User: The site on this putative minor capsid protein from Macrococcus canis mixes oily and charged side chains across strands, loops and a helix. How can a minibinder cover the oily ones without stranding the charges?

The target sequence is: MTQLPLSFLIHEMEYHEFYGSDSWDTDLYRDPVTVKNIRFDETTVYSKDLTERKIVANGVVFVDGFHSTPILDYKEESKVYINGKKYIIVKVIPCYQPQSNTIHHYELEVV

The starting minibinder is: RNLSDYVREVAPTMIRMFAAIGGNDPSEEGIQAFRDFVELFLPEMAPDLSDDELAEVLDRIVEVYREYVSQ

In silico complex, binder last:
Amino acid sequence: MTQLPLSFLIHEMEYHEFYGSDSWDTDLYRDPVTVKNIRFDETTVYSKDLTERKIVANGVVFVDGFHSTPILDYKEESKVYINGKKYIIVKVIPCYQPQSNTIHHYELEVV
Amino acid sequence: RNLSDYVREVAPTMIRMFAAIGGNDPSEEGIQAFRDFVELFLPEMAPDLSDDELAEVLDRIVEVYREYVSQ
Repeated sequence: MTQLPLSFLIHEMEYHEFYGSDSWDTDLYRDPVTVKNIRFDETTVYSKDLTERKIVANGVVFVDGFHSTPILDYKEESKVYINGKKYIIVKVIPCYQPQSNTIHHYELEVV
Repeated sequence: RNLSDYVREVAPTMIRMFAAIGGNDPSEEGIQAFRDFVELFLPEMAPDLSDDELAEVLDRIVEVYREYVSQ
């Protein structure tokens, strides 16, 4: 299979790529990009610490390498807006096509 | 086309998609919910499979999930 199902990818997000911080400790973001055909679900993601479970994310975004447009390389600390609510990307998980360096999809863990 | 390759390719992604929408119940009710979820999306992920092939792949994906939640 080369794609996530389009019928699953029913949301949009505004992606603001984190660029760094200025001398006043203000976070800098590039101009927003609307990414269409993504899937967002609020879900609790826990750490794998066996002695203490901590919430490490509050949602996951699926971005398909074919259906989701435009095609971007995602960066941690970037912000996204989904239905007017702000989230911060805390982990970018690239999932590759079998036997390939080609992206199948991304899973973005957000808070 | 090898149906085992379809199962190997699709099952982990289906499991993660289902987990993202809150699917984690290891009971028979939870497994049925996963089956219903896969029935909804599998035809689009594997459009070149016949109905009989889809039914076989569905059953096998559900068995992968059953093993996954039993751990």

Expert: It has to match both shape and polarity, since burying a polar group without a partner is costly. All structures and binding effects here are computed, not measured, and may be mistaken. Each trial changes the binder and is compared with the template, the best design so far.

User: What does Phe41Ala do? This phenylalanine in the second helix rests on target Pro5, Ser7 and Phe8.

Expert: Predicted affinity increases, so this becomes the template. Alanine keeps target Pro5 and Phe8, and binder Leu40 now reaches Phe8 too. Removing the ring may let the helix settle closer.

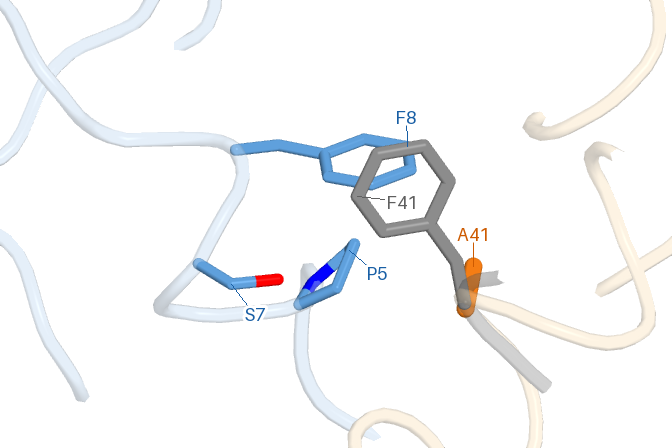
Phe41Ala beside target Pro5, Ser7 and Phe8, with the old side chain gray, the new one orange and target residues blue. These views use one predicted model apiece and draw its polar contacts as dashes; only those that persist from model to model count as bonds in the text.

User: What about Glu9Leu + Gly23Phe + Glu39Arg + Pro47Asp? Glu9, in the first helix, hydrogen-bonds to target Thr2 and His104 and touches Pro98. The others make no lasting contact.

Expert: The set is computed to be favorable and is carried forward. The pose shifts: Leu9 lies against target Pro98 and His104, binder Asp5 gains Pro98 and Gln99, and Asp47 grazes the target's N-terminus. Phe23 and Arg39 of the binder make no lasting contact. Leucine plausibly suits those rings, but no single change can take the credit.

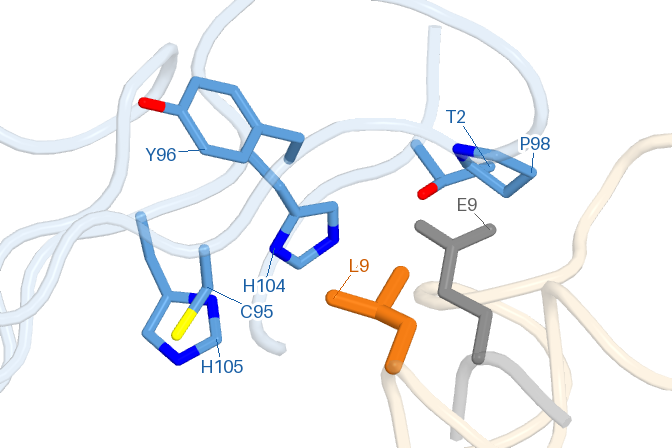
Glu9Leu near target Thr2, Pro98 and His104.

User: And Leu9Tyr + Met14Gln + Met17Tyr + Ala46Ser? Leu9 has the contacts just described, and Met17 sits against target Phe8, Arg39 and Phe62. Met14 skims target Phe8, and Ala46 skims Thr2.

Expert: This is predicted to diminish binding greatly, and no reliable binding arrangement emerges. The tyrosines may crowd the interface, though the cause cannot be isolated.

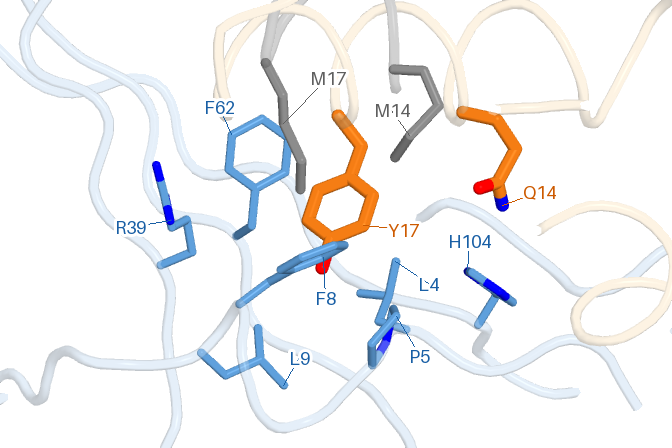
Met17Tyr and Met14Gln near target Phe8, Arg39 and Phe62.

User: Pro12 in the first helix has no regular target partner. How does Pro12Lys fare?

Expert: Predicted affinity decreases sharply. Lysine forms a salt bridge with target Glu107, but binder Thr13 loses its hydrogen bond to His105 and its contact with Phe62. The new pairing may disturb how the helix sits.

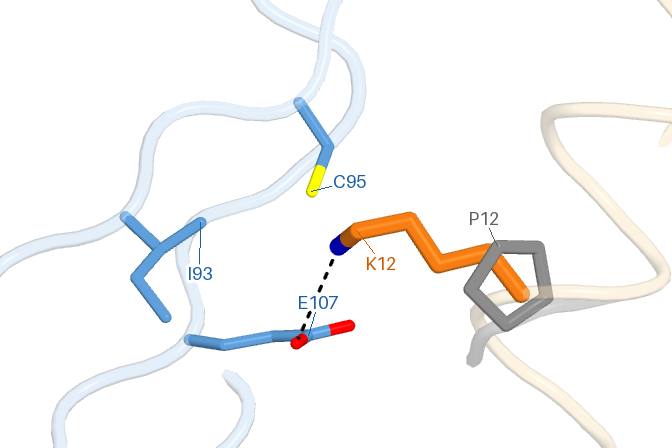
Pro12Lys beside target Ile93, Cys95 and Glu107.

User: Is Val10Met any different? Val10 also lacks a steady target contact in this template.

Expert: It is predicted to be very harmful. Methionine finds no partner, while binder Asn2 and Asp5 lose their hold on the target's Pro98–Gln99 loop. The effect is probably indirect, perhaps through the binder's own packing.

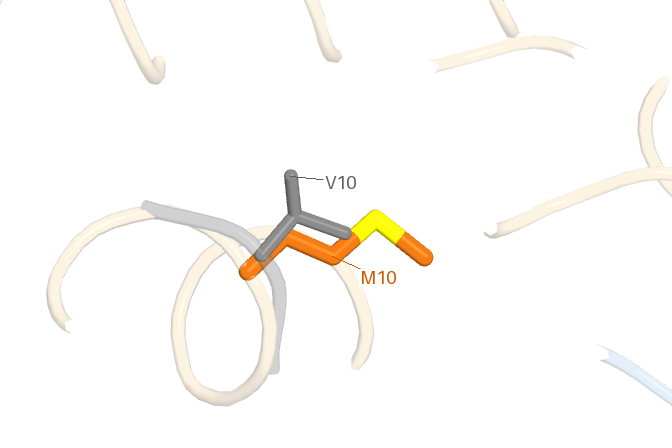
Val10Met, with no target residue close enough to be drawn.

User: What happens with Asp5Asn + Tyr6His + Ile21Tyr + Glu44Tyr? Asp5 touches target Pro98 and hydrogen-bonds to the Gln99 backbone, Tyr6 leans on Pro98, and Ile21 brushes target Arg39. Glu44 pairs backbones with target Gln3, touches Pro5 and hydrogen-bonds to His67.

Expert: The combination is computed to be strongly unfavorable. Asn5 hydrogen-bonds to the target's Pro98 backbone and Tyr21 to its Arg39, while His6 stays on Pro98. Tyr44 keeps the backbone pairing but loses target His67, and binder Met45 loses its backbone bond to Thr2. The blame cannot be divided among these changes.

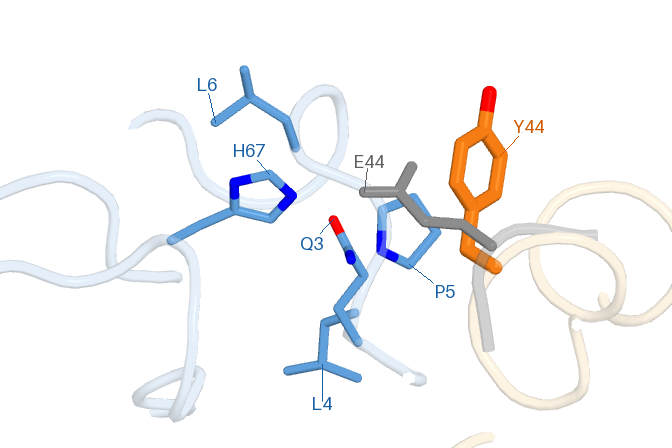
Glu44Tyr near target Gln3, Pro5 and His67.

User: What does Ile21Met do alone, where isoleucine only brushes target Arg39?

Expert: Predicted affinity decreases steeply. Methionine makes the same faint contact, and binder Asn2 and Asp5 slip off target Gln99. The local contacts do not explain so large an effect.

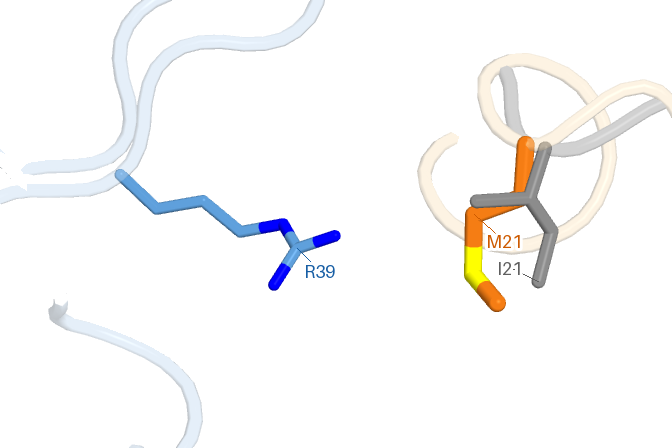
Ile21Met beside target Arg39.

User: How about Leu3Arg + Tyr6Leu + Gly30Ala + Met45Tyr? Leu3 and Gly30 have no lasting target contact, and Tyr6 rests on target Pro98. Met45 covers target Leu4 and Pro5 and makes a backbone hydrogen bond with Thr2.

Expert: Together they are predicted to diminish binding severely, leaving no trustworthy pose. Replacing Tyr6 and Met45 alters contacts with separate target loops, which may be responsible, but neither change is isolated.

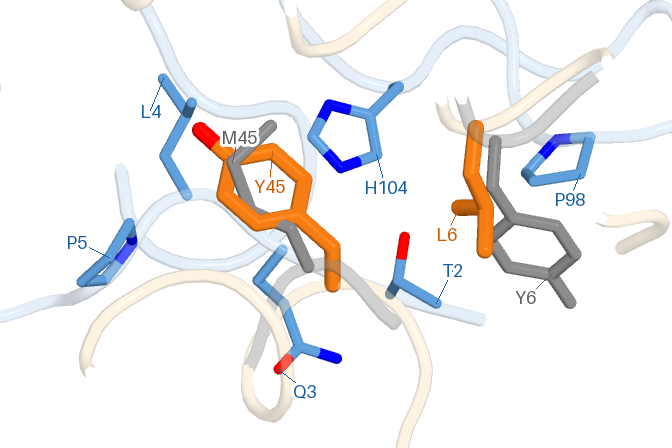
Met45Tyr and Tyr6Leu laid onto the template's pose, near target Thr2, Leu4, Pro5 and Pro98.

User: And Glu44Asp? This second-helix glutamate has its backbone bond to target Gln3, its Pro5 contact and its hydrogen bond to His67.

Expert: That is predicted to boost binding, and it joins the template. Aspartate gives up target His67 but keeps the backbone bond and nestles against both Gln3 and Pro5. A shorter acid may fit this stretch of chain more snugly.

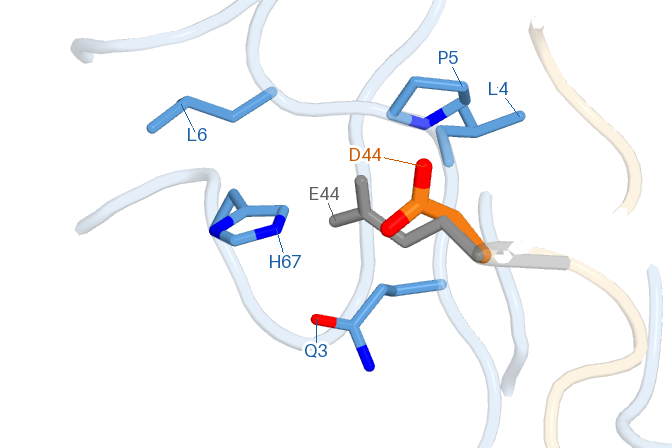
Glu44Asp near target Gln3, Pro5 and His67.

User: What does Pro12Lys do in this template, where the proline still has no steady partner?

Expert: It is computed to be unfavorable, though less so than before. The salt bridge with target Glu107 returns, while binder Thr13 loses its hydrogen bond to that glutamate and Met45 leaves His104. In both trials, lysine seems to gain its partner at Thr13's expense.

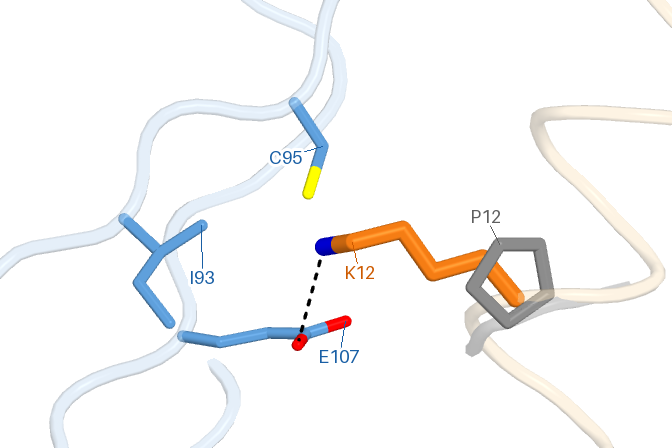
Pro12Lys near target Ile93, Cys95 and Glu107.

User: What of Asp5Trp + Tyr6Asn + Met14Tyr + Met17Tyr? Asp5 contacts target Pro98 and Gln99, Tyr6 contacts Pro98, and Met14 grazes Phe8. Met17 now spans target Leu4, Phe8, Arg39 and Phe62.

Expert: Predicted affinity decreases drastically, and the binder has no dependable placement. Both sets containing Met17Tyr end this way, which suggests a poor fit for the ring without proving it.

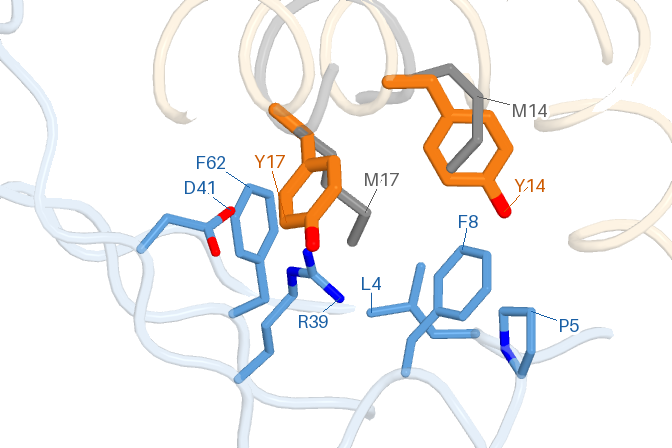
Met17Tyr and Met14Tyr laid onto the template's pose, near target Leu4, Phe8, Arg39 and Phe62.

User: How does Val10Met fare on this template? Valine still makes no lasting target contact.

Expert: Again it is predicted to be very harmful. Methionine just reaches target Thr2. Binder Met45 gains target Pro5 but loses His104, Asp5 loses Gln99, and Ala20 loses Thr43. Such scattered losses suggest that the longer side chain unsettles the whole fit.

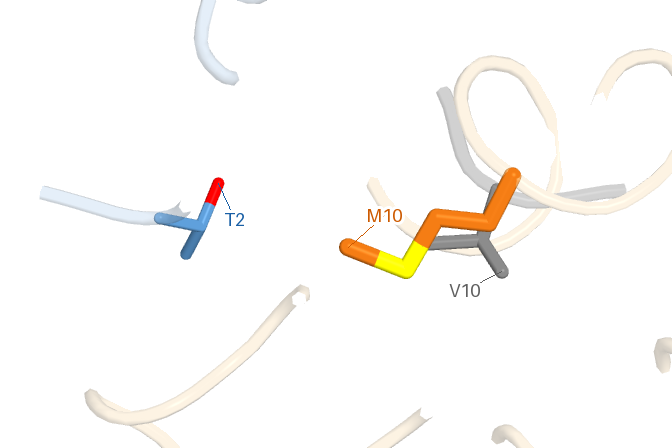
Val10Met beside target Thr2.

User: What about Met17Leu, at the position spanning target Leu4, Phe8, Arg39 and Phe62?

Expert: This is computed to be highly unfavorable. Leucine keeps the aromatic partners but loses target Leu4 and Arg39, and binder Ala20 comes off Thr43. The patch seems to need methionine's reach and flexibility as well as its oiliness.

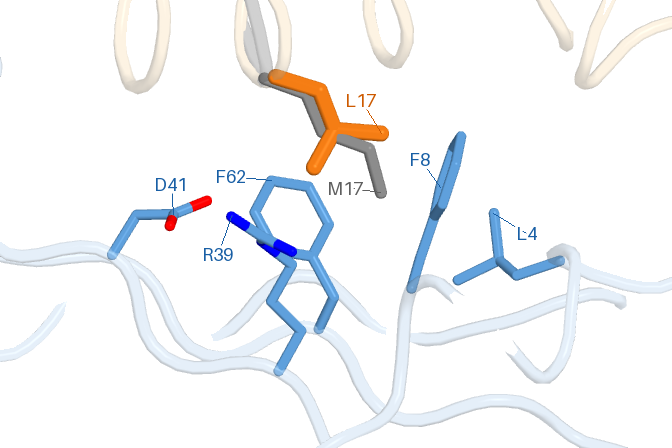
Met17Leu among target Leu4, Phe8, Arg39 and Phe62.

User: Ala46, in the loop after the second helix, only skims target Thr2. What does Ala46Leu do?

Expert: It is predicted to diminish binding substantially. Leucine gains no further contact, while binder Asp5 loses target Pro98 and Gln99, and Met45 loses His104. Extra bulk may displace the neighboring parts of the binder.

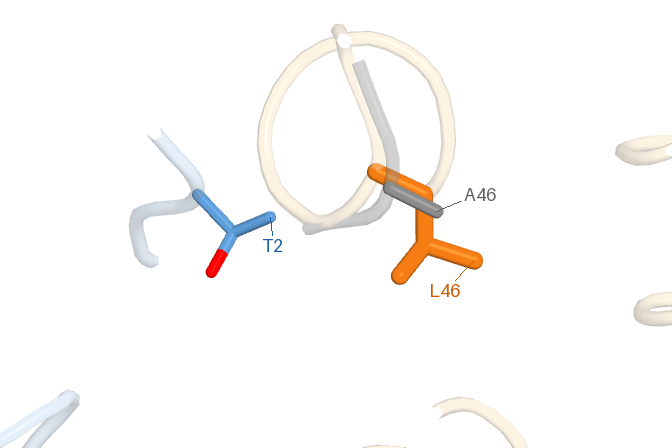
Ala46Leu beside target Thr2.

User: And Arg1His + Leu9Met + Ala46Val + Asp47Ala? Leu9 lies on target Pro98 and His104. The others touch lightly: Arg1 at target Gln99, Ala46 at Thr2, and Asp47 at Met1 and Thr2.

Expert: Predicted affinity decreases by a wide margin. Met9 keeps leucine's partners, His1 loses its contact, and Val46 and Ala47 remain peripheral. Binder Asp5 leaves its target loop, and Met45 trades its backbone bond with Thr2 for one with His104. This resembles Ala46Leu, so bulk at 46 is a suspect, though unconfirmed.

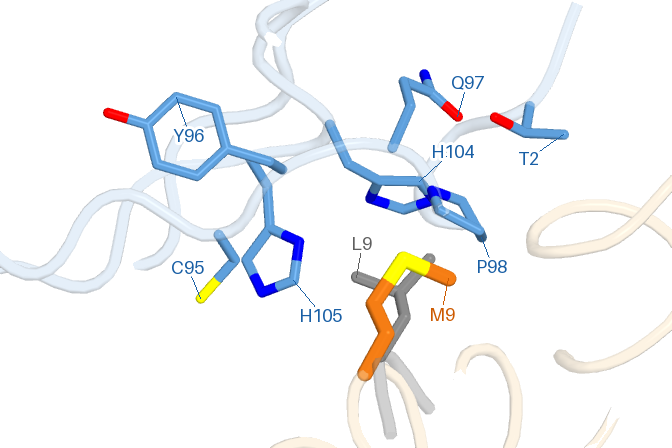
Leu9Met near target Thr2, Pro98 and His104.

User: What does Ala41Val do, where alanine meets target Pro5 and Phe8?

Expert: The change is predicted to be markedly harmful. Valine keeps both partners, but binder Met45 loses its backbone bond to target Thr2, and Asp5 loses Gln99. Alanine outperforms both phenylalanine and valine in the predictions, so space here appears tight.

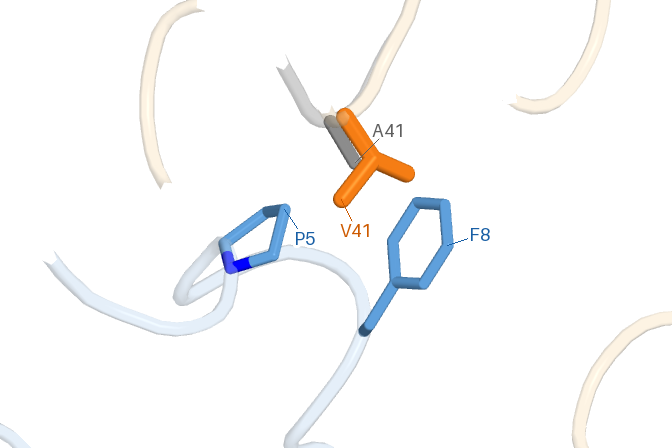
Ala41Val against target Pro5 and Phe8.

User: How about Asp47Leu? This loop aspartate just grazes target Met1 and Thr2.

Expert: It is computed to be unfavorable. Leucine makes the same marginal contacts, so these offer no explanation. An exposed loop position may simply suit a polar side chain.

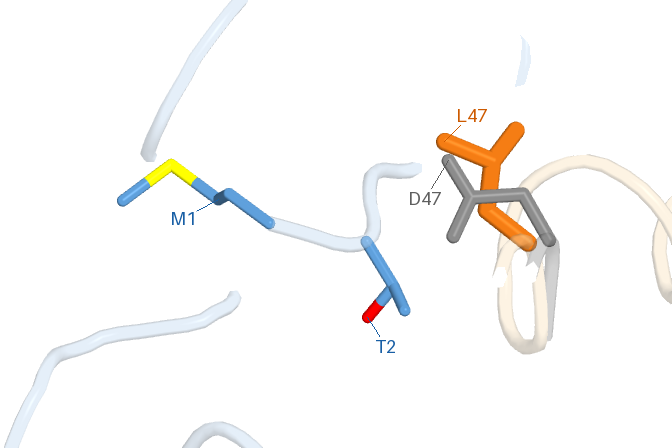
Asp47Leu beside target Met1 and Thr2.

User: What does Asp5Asn do alone? The aspartate rests against target Pro98 and Gln99.

Expert: It is predicted to be helpful and enters the template. Asparagine touches target Pro98 and hydrogen-bonds to its backbone, while binder Tyr6 and Asp48 gain hydrogen bonds to Gln99. Unlike aspartate, the amide can donate to a backbone carbonyl, which probably explains the gain. The earlier set containing this change presumably suffers from its other members.

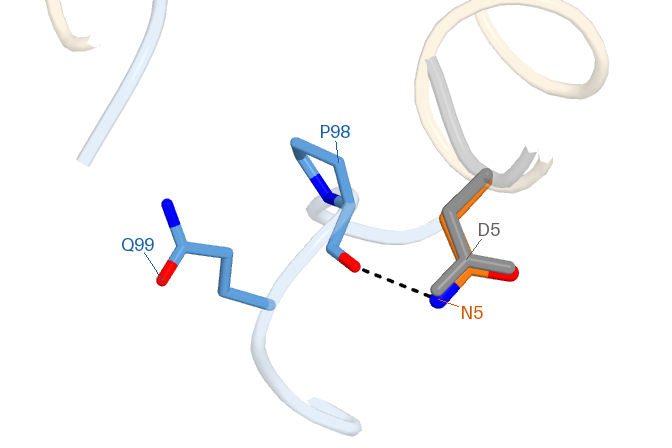
Asp5Asn beside target Pro98 and Gln99.

User: And Tyr6Asn? The tyrosine now covers target Pro98 and Gln99 and hydrogen-bonds to the latter.

Expert: Predicted affinity decreases greatly. Asparagine scarcely reaches target Pro98, binder Asp48 loses its bond to Gln99, and Met45 loses its backbone pairing with Gln3. Tyrosine likely supplies both a broad surface and a long-reaching polar tip.

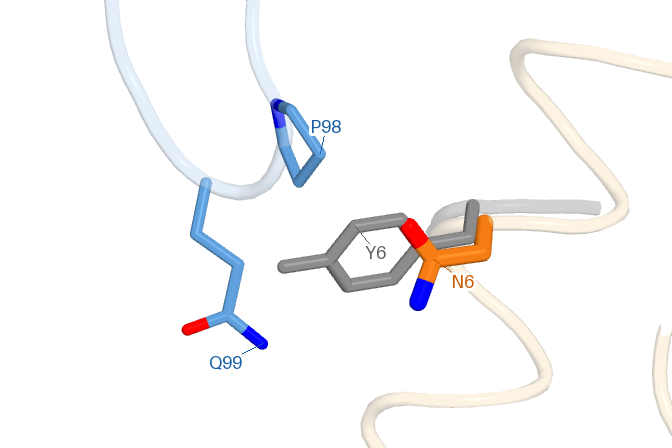
Tyr6Asn beside target Pro98 and Gln99.

User: Which design comes out best overall?

Expert: It is the template carrying Asp5Asn + Glu9Leu + Gly23Phe + Glu39Arg + Phe41Ala + Glu44Asp + Pro47Asp. It is predicted to bind far better than the starting design, with a confidently modelled interface.

Its sequence is: RNLSNYVRLVAPTMIRMFAAIGFNDPSEEGIQAFRDFVRLALPDMADDLSDDELAEVLDRIVEVYREYVSQ

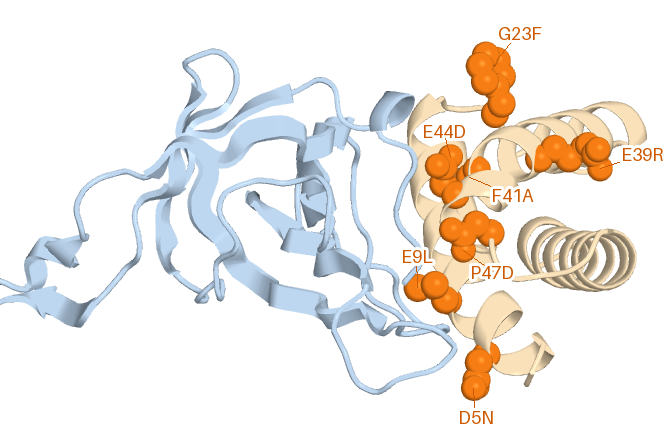
The whole final complex, with the target pale blue, the binder pale orange and side chains that differ from the start as orange spheres.

User: So what does this target want from a binder?

Expert: On the first helix, the predictions favor an amide at 5 and tyrosine at 6 for the target's Pro98–Gln99 loop, and flexible methionine at 17 for the patch around its Phe8 and Phe62. Leu9 rests on target His104, Thr13 hydrogen-bonds to His105 and Glu107, and Arg16 forms salt bridges with Glu107 and Glu109, although none of these binder residues is changed alone.

On the second helix, they favor tiny alanine at 41 against target Pro5 and Phe8, and a short acid at 44. Binder Asp44 and Met45 hold the target's N-terminal stretch through backbone hydrogen bonds and packing.

They disfavor added bulk at 10, 41 and 46, lysine at 12, methionine at 21, leucine at 17 or 47, and asparagine at 6. A new salt bridge or a larger oily group is predicted to be a poor bargain when it loosens the contacts already in place.